A binder for this RNA-binding protein from Mesorhizobium had to suit two kinds of chemistry at once. The largely helical site set greasy leucine, methionine and aromatic side chains, which favor burial, beside amides and charges, which need water or a polar partner.

The target sequence: MSLSRCRGVYWPADLNMLQRVFERLCTERRLAKKDRDQRDRLAMEVFQVFDDGTKDEAELLRAISKRRQA

The starting design, an 82-residue minibinder: SGEAKDRLIEVLEEIILELPPEQKKLALAVYAELRSFESYEDYDESFERMVEEAVRELRESGHPELADKLAAAFEAFKRAAQ

Folding the sequences together gives this model.
């Protein structure tokens, strides 16, 4: 079954918000542009969490912030 | 000089809007990195490899037409960056 493509799931405002989240998390995690692999994984994670249903900028930041271990 | 960057962004957005998440992971990473560029100095071999892998991801997912569009837009971007 081909699910809806969800065309329109990503409005221009959504892409701008996701970019802000990505760049902020890179700063918080001190990822320089040379840390390409880590930055790439983070970008994919940000978009994945959004696709999973977390649409709010503050909630995305909270959901993805590193605190899964002590 | 920003026209080539804008065209590449447009192709990436088309991919992002058209495909399910499992088929566009590398294109999303390319998009996020490209949007972070402040100048062509941010372009490097690592970014080029990532774009090549994103093109391959599209071909392997059964989207050769989008892969060709991305490759062509990237070639134009590379010329503008050099």
């Amino acid at each position: 079954m081909s699910l809806s493509r969800c065309r329109g799931v990503y409005w221009p405002a959504d892409l701008n918000m996701l970019q802000r989240v990505f760049e902020r998390l890179c700063t918080e995690r001190r990822l320089a542009k040379k840390d390409r692999d880590q930055r790439d994984r983070l970008a994919m994670e940000v978009f994945q969490v959004f696709d999973d249903g977390t649409k709010d900028e503050a909630e995305l930041l909270r959901a993805i912030s590193k605190r899964r271990q002590a | 000089s920003g026209e080539a960057k804008d065209r590449l962004i447009e192709v990436l957005e088309e991919i992002i809007l058209e495909l399910p998440p499992e088929q566009k992971k590398l294109a999303l990473a390319v998009y996020a990195e490209l949007r972070s560029f402040e100048s062509y100095e941010d372009y490097d071999e690592s970014f080029e490899r990532m774009v090549e892998e994103a093109v391959r991801e599209l071909r392997e997912s059964g989207h050769p037409e989008l892969a060709d569009k991305l490759a062509a837009a990237f070639e134009a971007f590379k010329r503008a960056a050099q």

All structures and binding effects described here came from computation rather than measurement. At the start, the binder's first helix lay against the target's Tyr10 and Leu15, its second ran across the site, and its third met the target's Arg36 and Asp40. Each mutant was made from, and compared with, the best design so far, called the incumbent.

With proline in place of the binder's Ser36, predicted affinity fell. This second-helix serine had hydrogen-bonded to the target's Gln19 and Glu23 and, through its backbone, to Lys33. The mutant could not be placed reliably on the target. Proline lacks both a hydroxyl and a backbone NH, so it may have cost polar bonds and disturbed the helix.

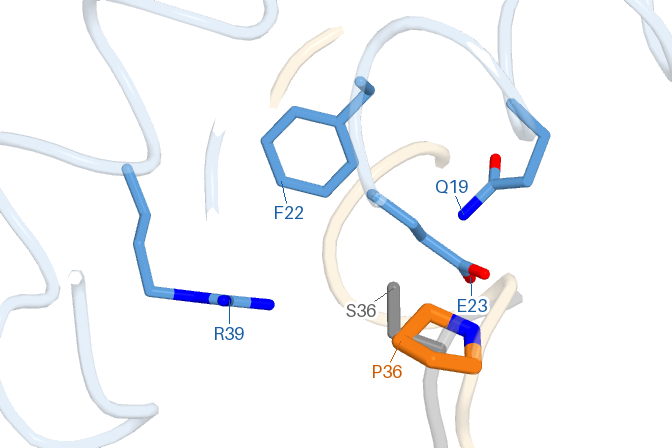
Proline in place of Ser36, overlaid on the earlier pose near target Gln19, Glu23 and Arg39, with the old side chain gray, the new one orange and target residues blue. Throughout, dashed lines are the polar contacts of just the one model drawn; the description keeps to bonds found in a majority of the models.

Modelled engagement with the target likely faded with isoleucine in place of Tyr31. From the second helix, the tyrosine had rested against the target's Leu15 and Phe47, while the mutant had no dependable binding position. Isoleucine is hydrophobic too, but its shorter, branched shape perhaps could not cover the same ground.

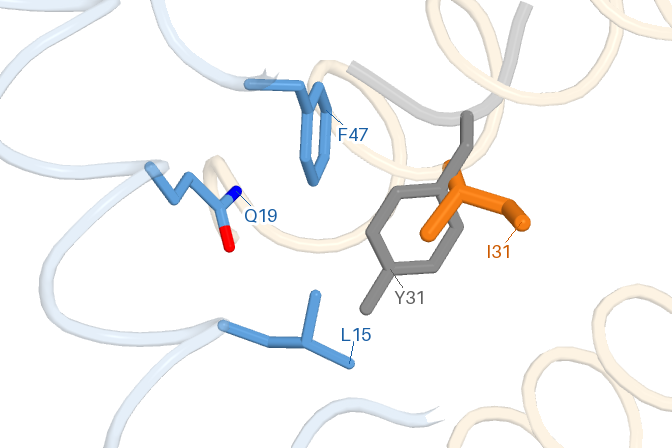
Isoleucine in place of Tyr31, with target Leu15, Gln19 and Phe47.

The computed effect on affinity of glutamate in place of Met50 was beneficial. The methionine, on the third helix, had packed against the target's Asp40. Glutamate instead put a negative charge near that acid, normally an unfavorable pairing, so the contacts did not explain the gain. This mutant became the incumbent.

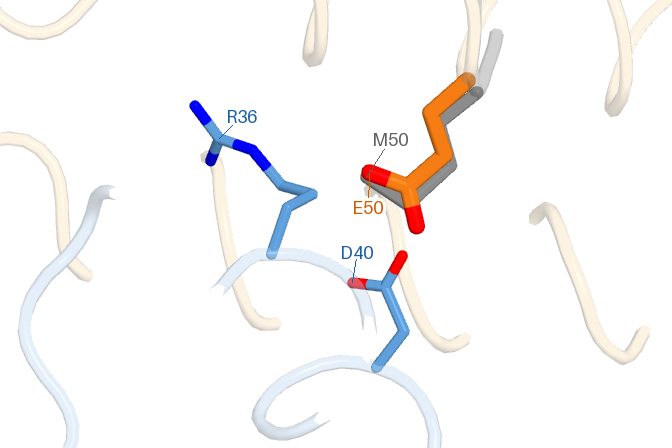
Glutamate in place of Met50, with target Arg36 and Asp40.

Per the model, phenylalanine in place of Ala32 together with methionine in place of Ser36 probably impaired recognition. The ring kept alanine's backbone hydrogen bond to target Gln19 and its contact with Phe22, adding packing on Leu18, Gln19 and Ala43. Methionine traded the serine's hydrogen bond, by then to target Arg39, for contact with Phe22 and Glu23. Elsewhere, binder Ile16, Tyr31 and Glu33 lost packing on target Tyr10, Phe47 and Arg36, respectively. The added bulk may have shifted the binder, though neither swap could be blamed alone.

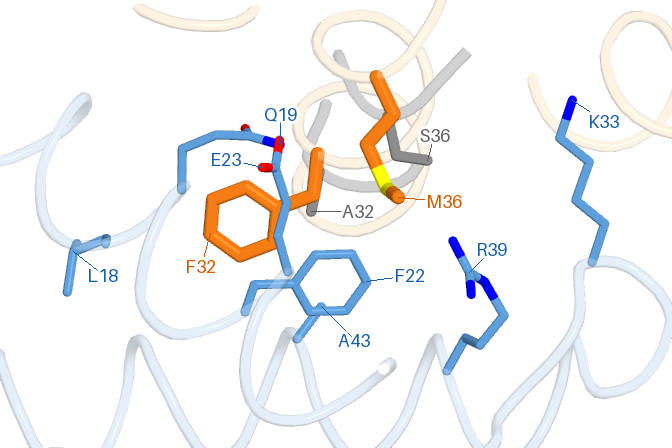
Phenylalanine in place of Ala32 and methionine in place of Ser36, with target Leu18, Gln19, Phe22, Glu23 and Ala43.

With arginine in place of Leu17 and threonine in place of Ala32, predicted affinity seemed higher than the incumbent's. On the first helix, arginine preserved leucine's packing on target Tyr10 and added a hydrogen bond to its backbone, a double role suited to a long chain with a polar tip. Threonine retained alanine's contacts and also reached target Ala43, while binder Glu33 lost its packing on target Arg36. Either swap could have supplied the gain, and both were carried forward alongside Glu50.

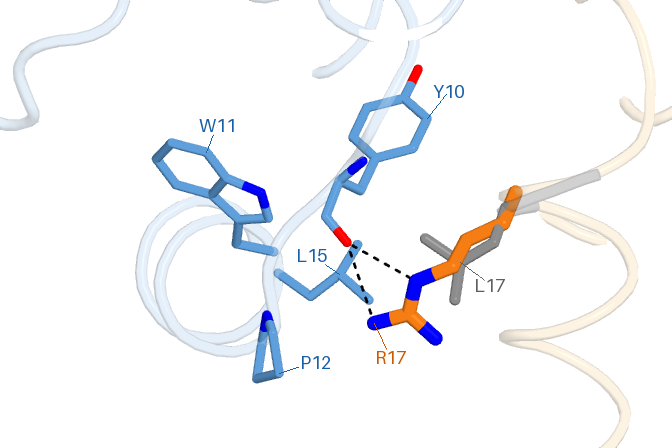
Arginine in place of Leu17, with target Tyr10, Trp11, Pro12 and Leu15.

Carrying leucine in place of Lys25, the modelled complex appeared less stable than the incumbent's. Both side chains lay against the target's Met44 from the second helix, so the contacts offered no explanation. Lysine may have been useful for its charged tip as well as its hydrocarbon stem.

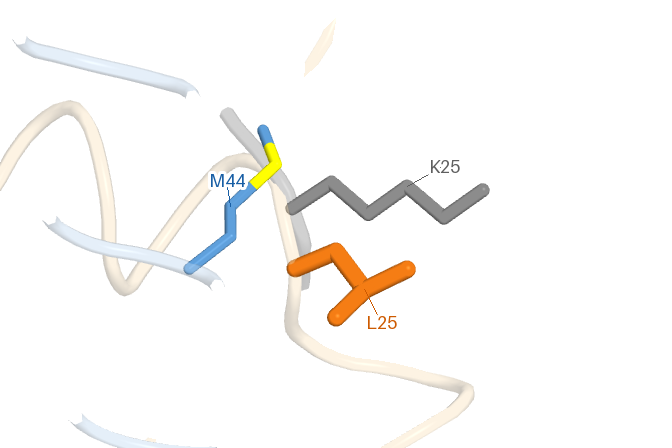
Leucine in place of Lys25, with target Met44.

When the binder carried alanine in place of Arg17 and valine in place of Thr32, its computed affinity fell. Alanine gave up both interactions with target Tyr10 and merely grazed Arg7 and Val9. Valine kept threonine's contacts and added packing on target Gln19 and Phe47, while binder Glu33 stopped packing on target Arg39. Losing the arginine plausibly outweighed anything valine offered, but the swaps were not tested separately.

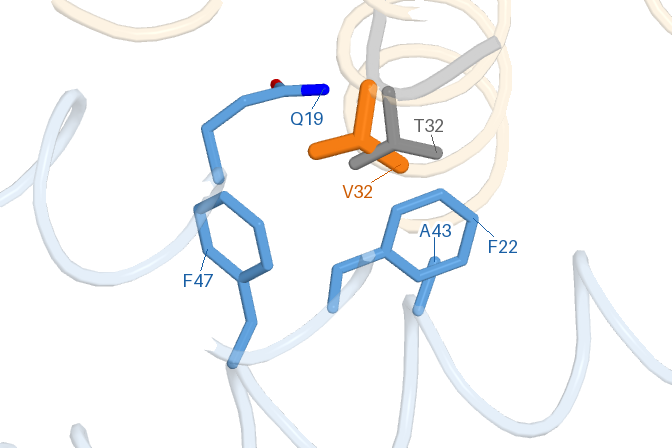
Valine in place of Thr32, with target Gln19, Phe22, Ala43 and Phe47.

With asparagine in place of Tyr31 and valine in place of Arg35, predicted engagement faded sharply. In the incumbent, the tyrosine had leaned on target Phe47, and the arginine had hydrogen-bonded to Asn16 while lying along Gln19. No trustworthy arrangement emerged for the mutant. Both replacements are shorter and relatively poor helix formers, so reach and second-helix stability may have suffered together.

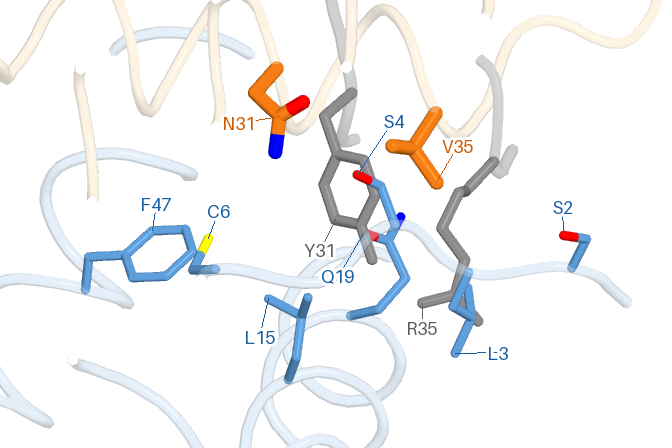
Asparagine in place of Tyr31 and valine in place of Arg35, with target residues including Leu15, Gln19 and Phe47.

The expected effect on affinity of glutamine in place of Glu50 was strongly detrimental. Locally the swap looked attractive, replacing a like-charge pairing with a hydrogen bond and packing on target Asp40. Binder Tyr31 also gained contact with target Leu15. On the first helix, however, Glu13 came away from that leucine and Arg17 lost its hold on target Tyr10. Since glutamate outperformed both methionine and glutamine, its charge may have helped position the binder, perhaps through attraction to the target's nearby Arg36.

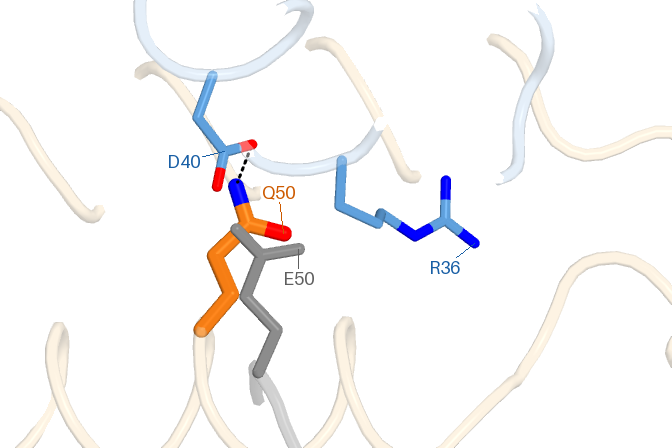
Glutamine in place of Glu50, with target Arg36 and Asp40.

According to the model, tyrosine in place of Ile16 probably impaired recognition severely. The isoleucine had nestled against target Tyr10 from the first helix, and the mutant found no convincing way to sit on the target. A long, rigid ring may not have fitted where the compact side chain had.

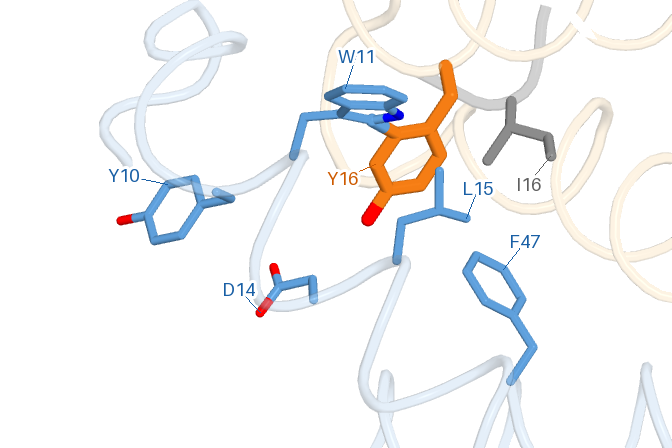
Tyrosine in place of Ile16, with target Tyr10, Trp11, Leu15 and Phe47.

With tryptophan in place of Thr32, computed affinity seemed far lower than the incumbent's. Threonine had fitted against target Phe22 and Ala43, with its backbone bonded to Gln19. The mutant's placement was too uncertain to assign contacts. Crowding was a reasonable inference, consistent with the earlier setback for the double mutant bearing phenylalanine here.

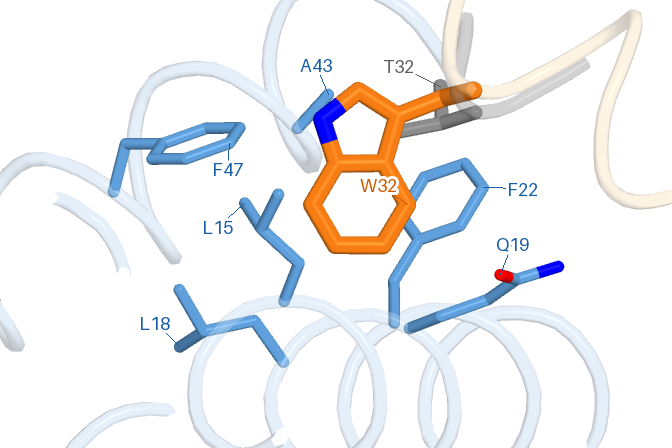
Tryptophan in place of Thr32, with target Leu18, Gln19, Phe22, Ala43 and Phe47.

Carrying proline in place of Arg35, the predicted complex appeared much less stable than the incumbent's. Proline could not reproduce arginine's hydrogen bond to target Asn16 or its long reach along Gln19, and no reliable bound structure resulted. It may also have distorted the second helix, which carried much of the interface.

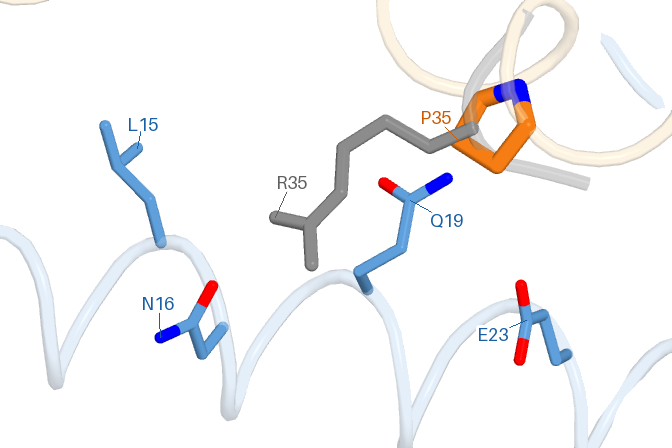
Proline in place of Arg35, with target Leu15, Asn16, Gln19 and Glu23.

When the binder carried glutamate in place of Ser46, its predicted affinity rose. The third-helix serine had hydrogen-bonded to target Arg36, whereas glutamate packed against it. Binder Glu33 and Glu50 also gained packing on that arginine, and Glu50 formed a salt bridge with it, although Glu33 lost packing on target Arg39. Surrounding a positive side chain with acids plausibly accounted for the improvement. This mutant became the incumbent.

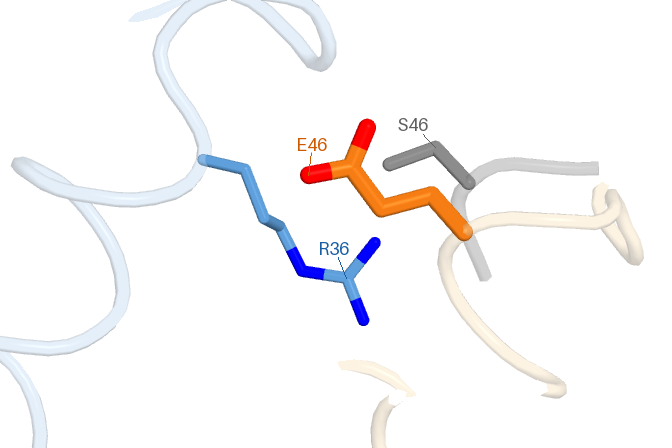
Glutamate in place of Ser46, with target Arg36.

Modelled engagement likely faded a great deal with leucine in place of Ala29. The second-helix alanine had touched target Asp40, and leucine reached Met44 as well. Binder Ile16 gained contact with target Leu15, and binder Pro21 and Lys24 met target Gly8. But the binder's Glu13 left target Leu15, and its Arg17 lost both links to Tyr10. The larger side chain seemed to have levered the binder into a poorer position.

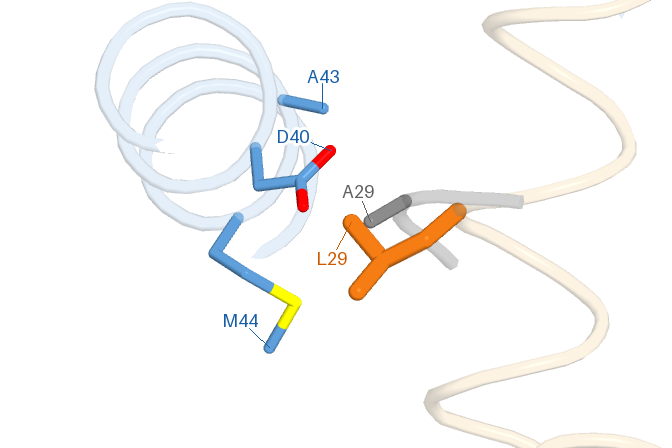
Leucine in place of Ala29, with target Asp40, Ala43 and Met44.

The computed effect on affinity of arginine in place of Ile16 was heavily detrimental. Where isoleucine had offered a nonpolar surface to target Tyr10, arginine brought length and charge, and the mutant's binding geometry was left unresolved. Since tyrosine had also fared badly, size or shape was a likelier common cause than charge alone.

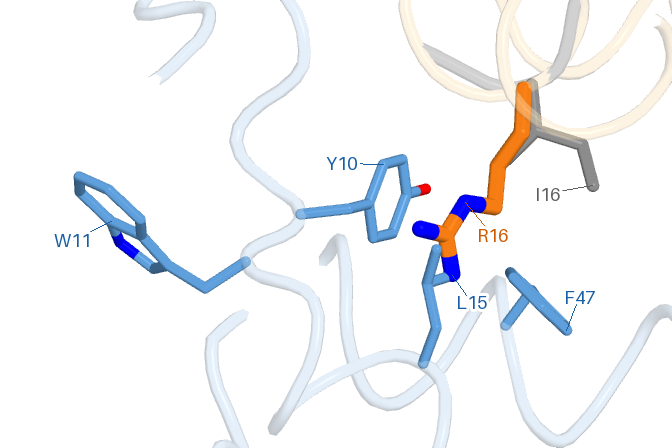
Arginine in place of Ile16, overlaid on the earlier pose near target Tyr10, Trp11, Leu15 and Phe47.

Per the model, phenylalanine in place of Leu28 probably impaired recognition greatly. The second-helix leucine had packed against target Phe47. The ring kept that contact and added Leu18 and Ala43, while binder Pro21 and Lys24 also settled against target Phe47. Yet binder Tyr31 lost touch with Phe47, and Arg17 again let go of target Tyr10. Extra local packing had apparently displaced more valuable interactions.

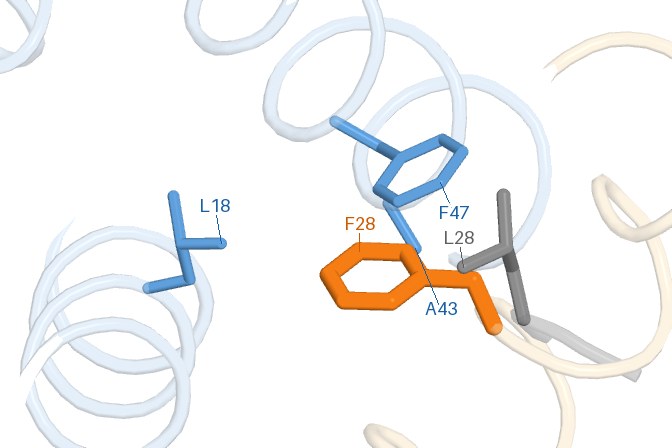
Phenylalanine in place of Leu28, with target Leu18, Ala43 and Phe47.

The best design overall carried arginine in place of Leu17, threonine in place of Ala32, and glutamate in place of both Ser46 and Met50. It was predicted to bind far better than the starting design, and its interface was modelled with confidence.

Its sequence: SGEAKDRLIEVLEEIIRELPPEQKKLALAVYTELRSFESYEDYDEEFEREVEEAVRELRESGHPELADKLAAAFEAFKRAAQ

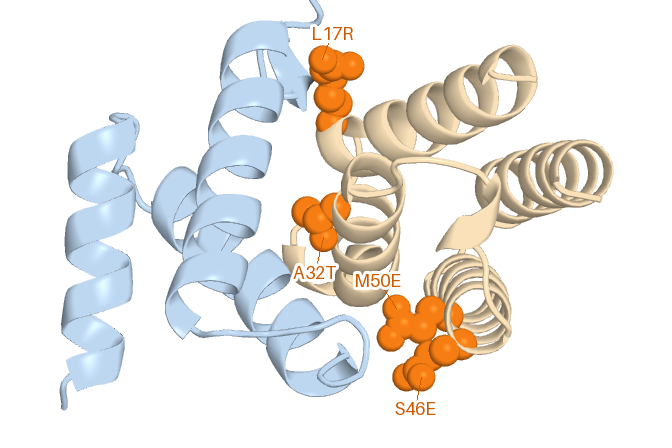
The whole final complex, with the target pale blue, the binder pale orange and side chains that differ from the start as orange spheres.

The predictions favored a binder that held the target's Tyr10 loop with its first helix and the target's Arg36 with a cluster of acids. At the loop, that meant a compact hydrophobe, Ile16, beside Arg17, which could both pack and donate a hydrogen bond, although its benefit was seen only jointly with Thr32. Around target Arg36, it meant binder Glu33, Glu46 and Glu50, even with target Asp40 close by.

Along the binder's second helix, the favored side chains were Lys25 against target Met44, Leu28 and the aromatic Tyr31 against Phe47, and small residues at binder positions 29 and 32. Binder Arg35 and Ser36 supplied hydrogen bonds to the target's polar Asn16, Gln19 and Glu23.

The predictions argued against proline in that helix, a neutral residue at binder position 50, and large side chains at positions 16, 28, 29 and 32. Above all, they discouraged adding local packing at the expense of contacts elsewhere, especially those with the target's Tyr10.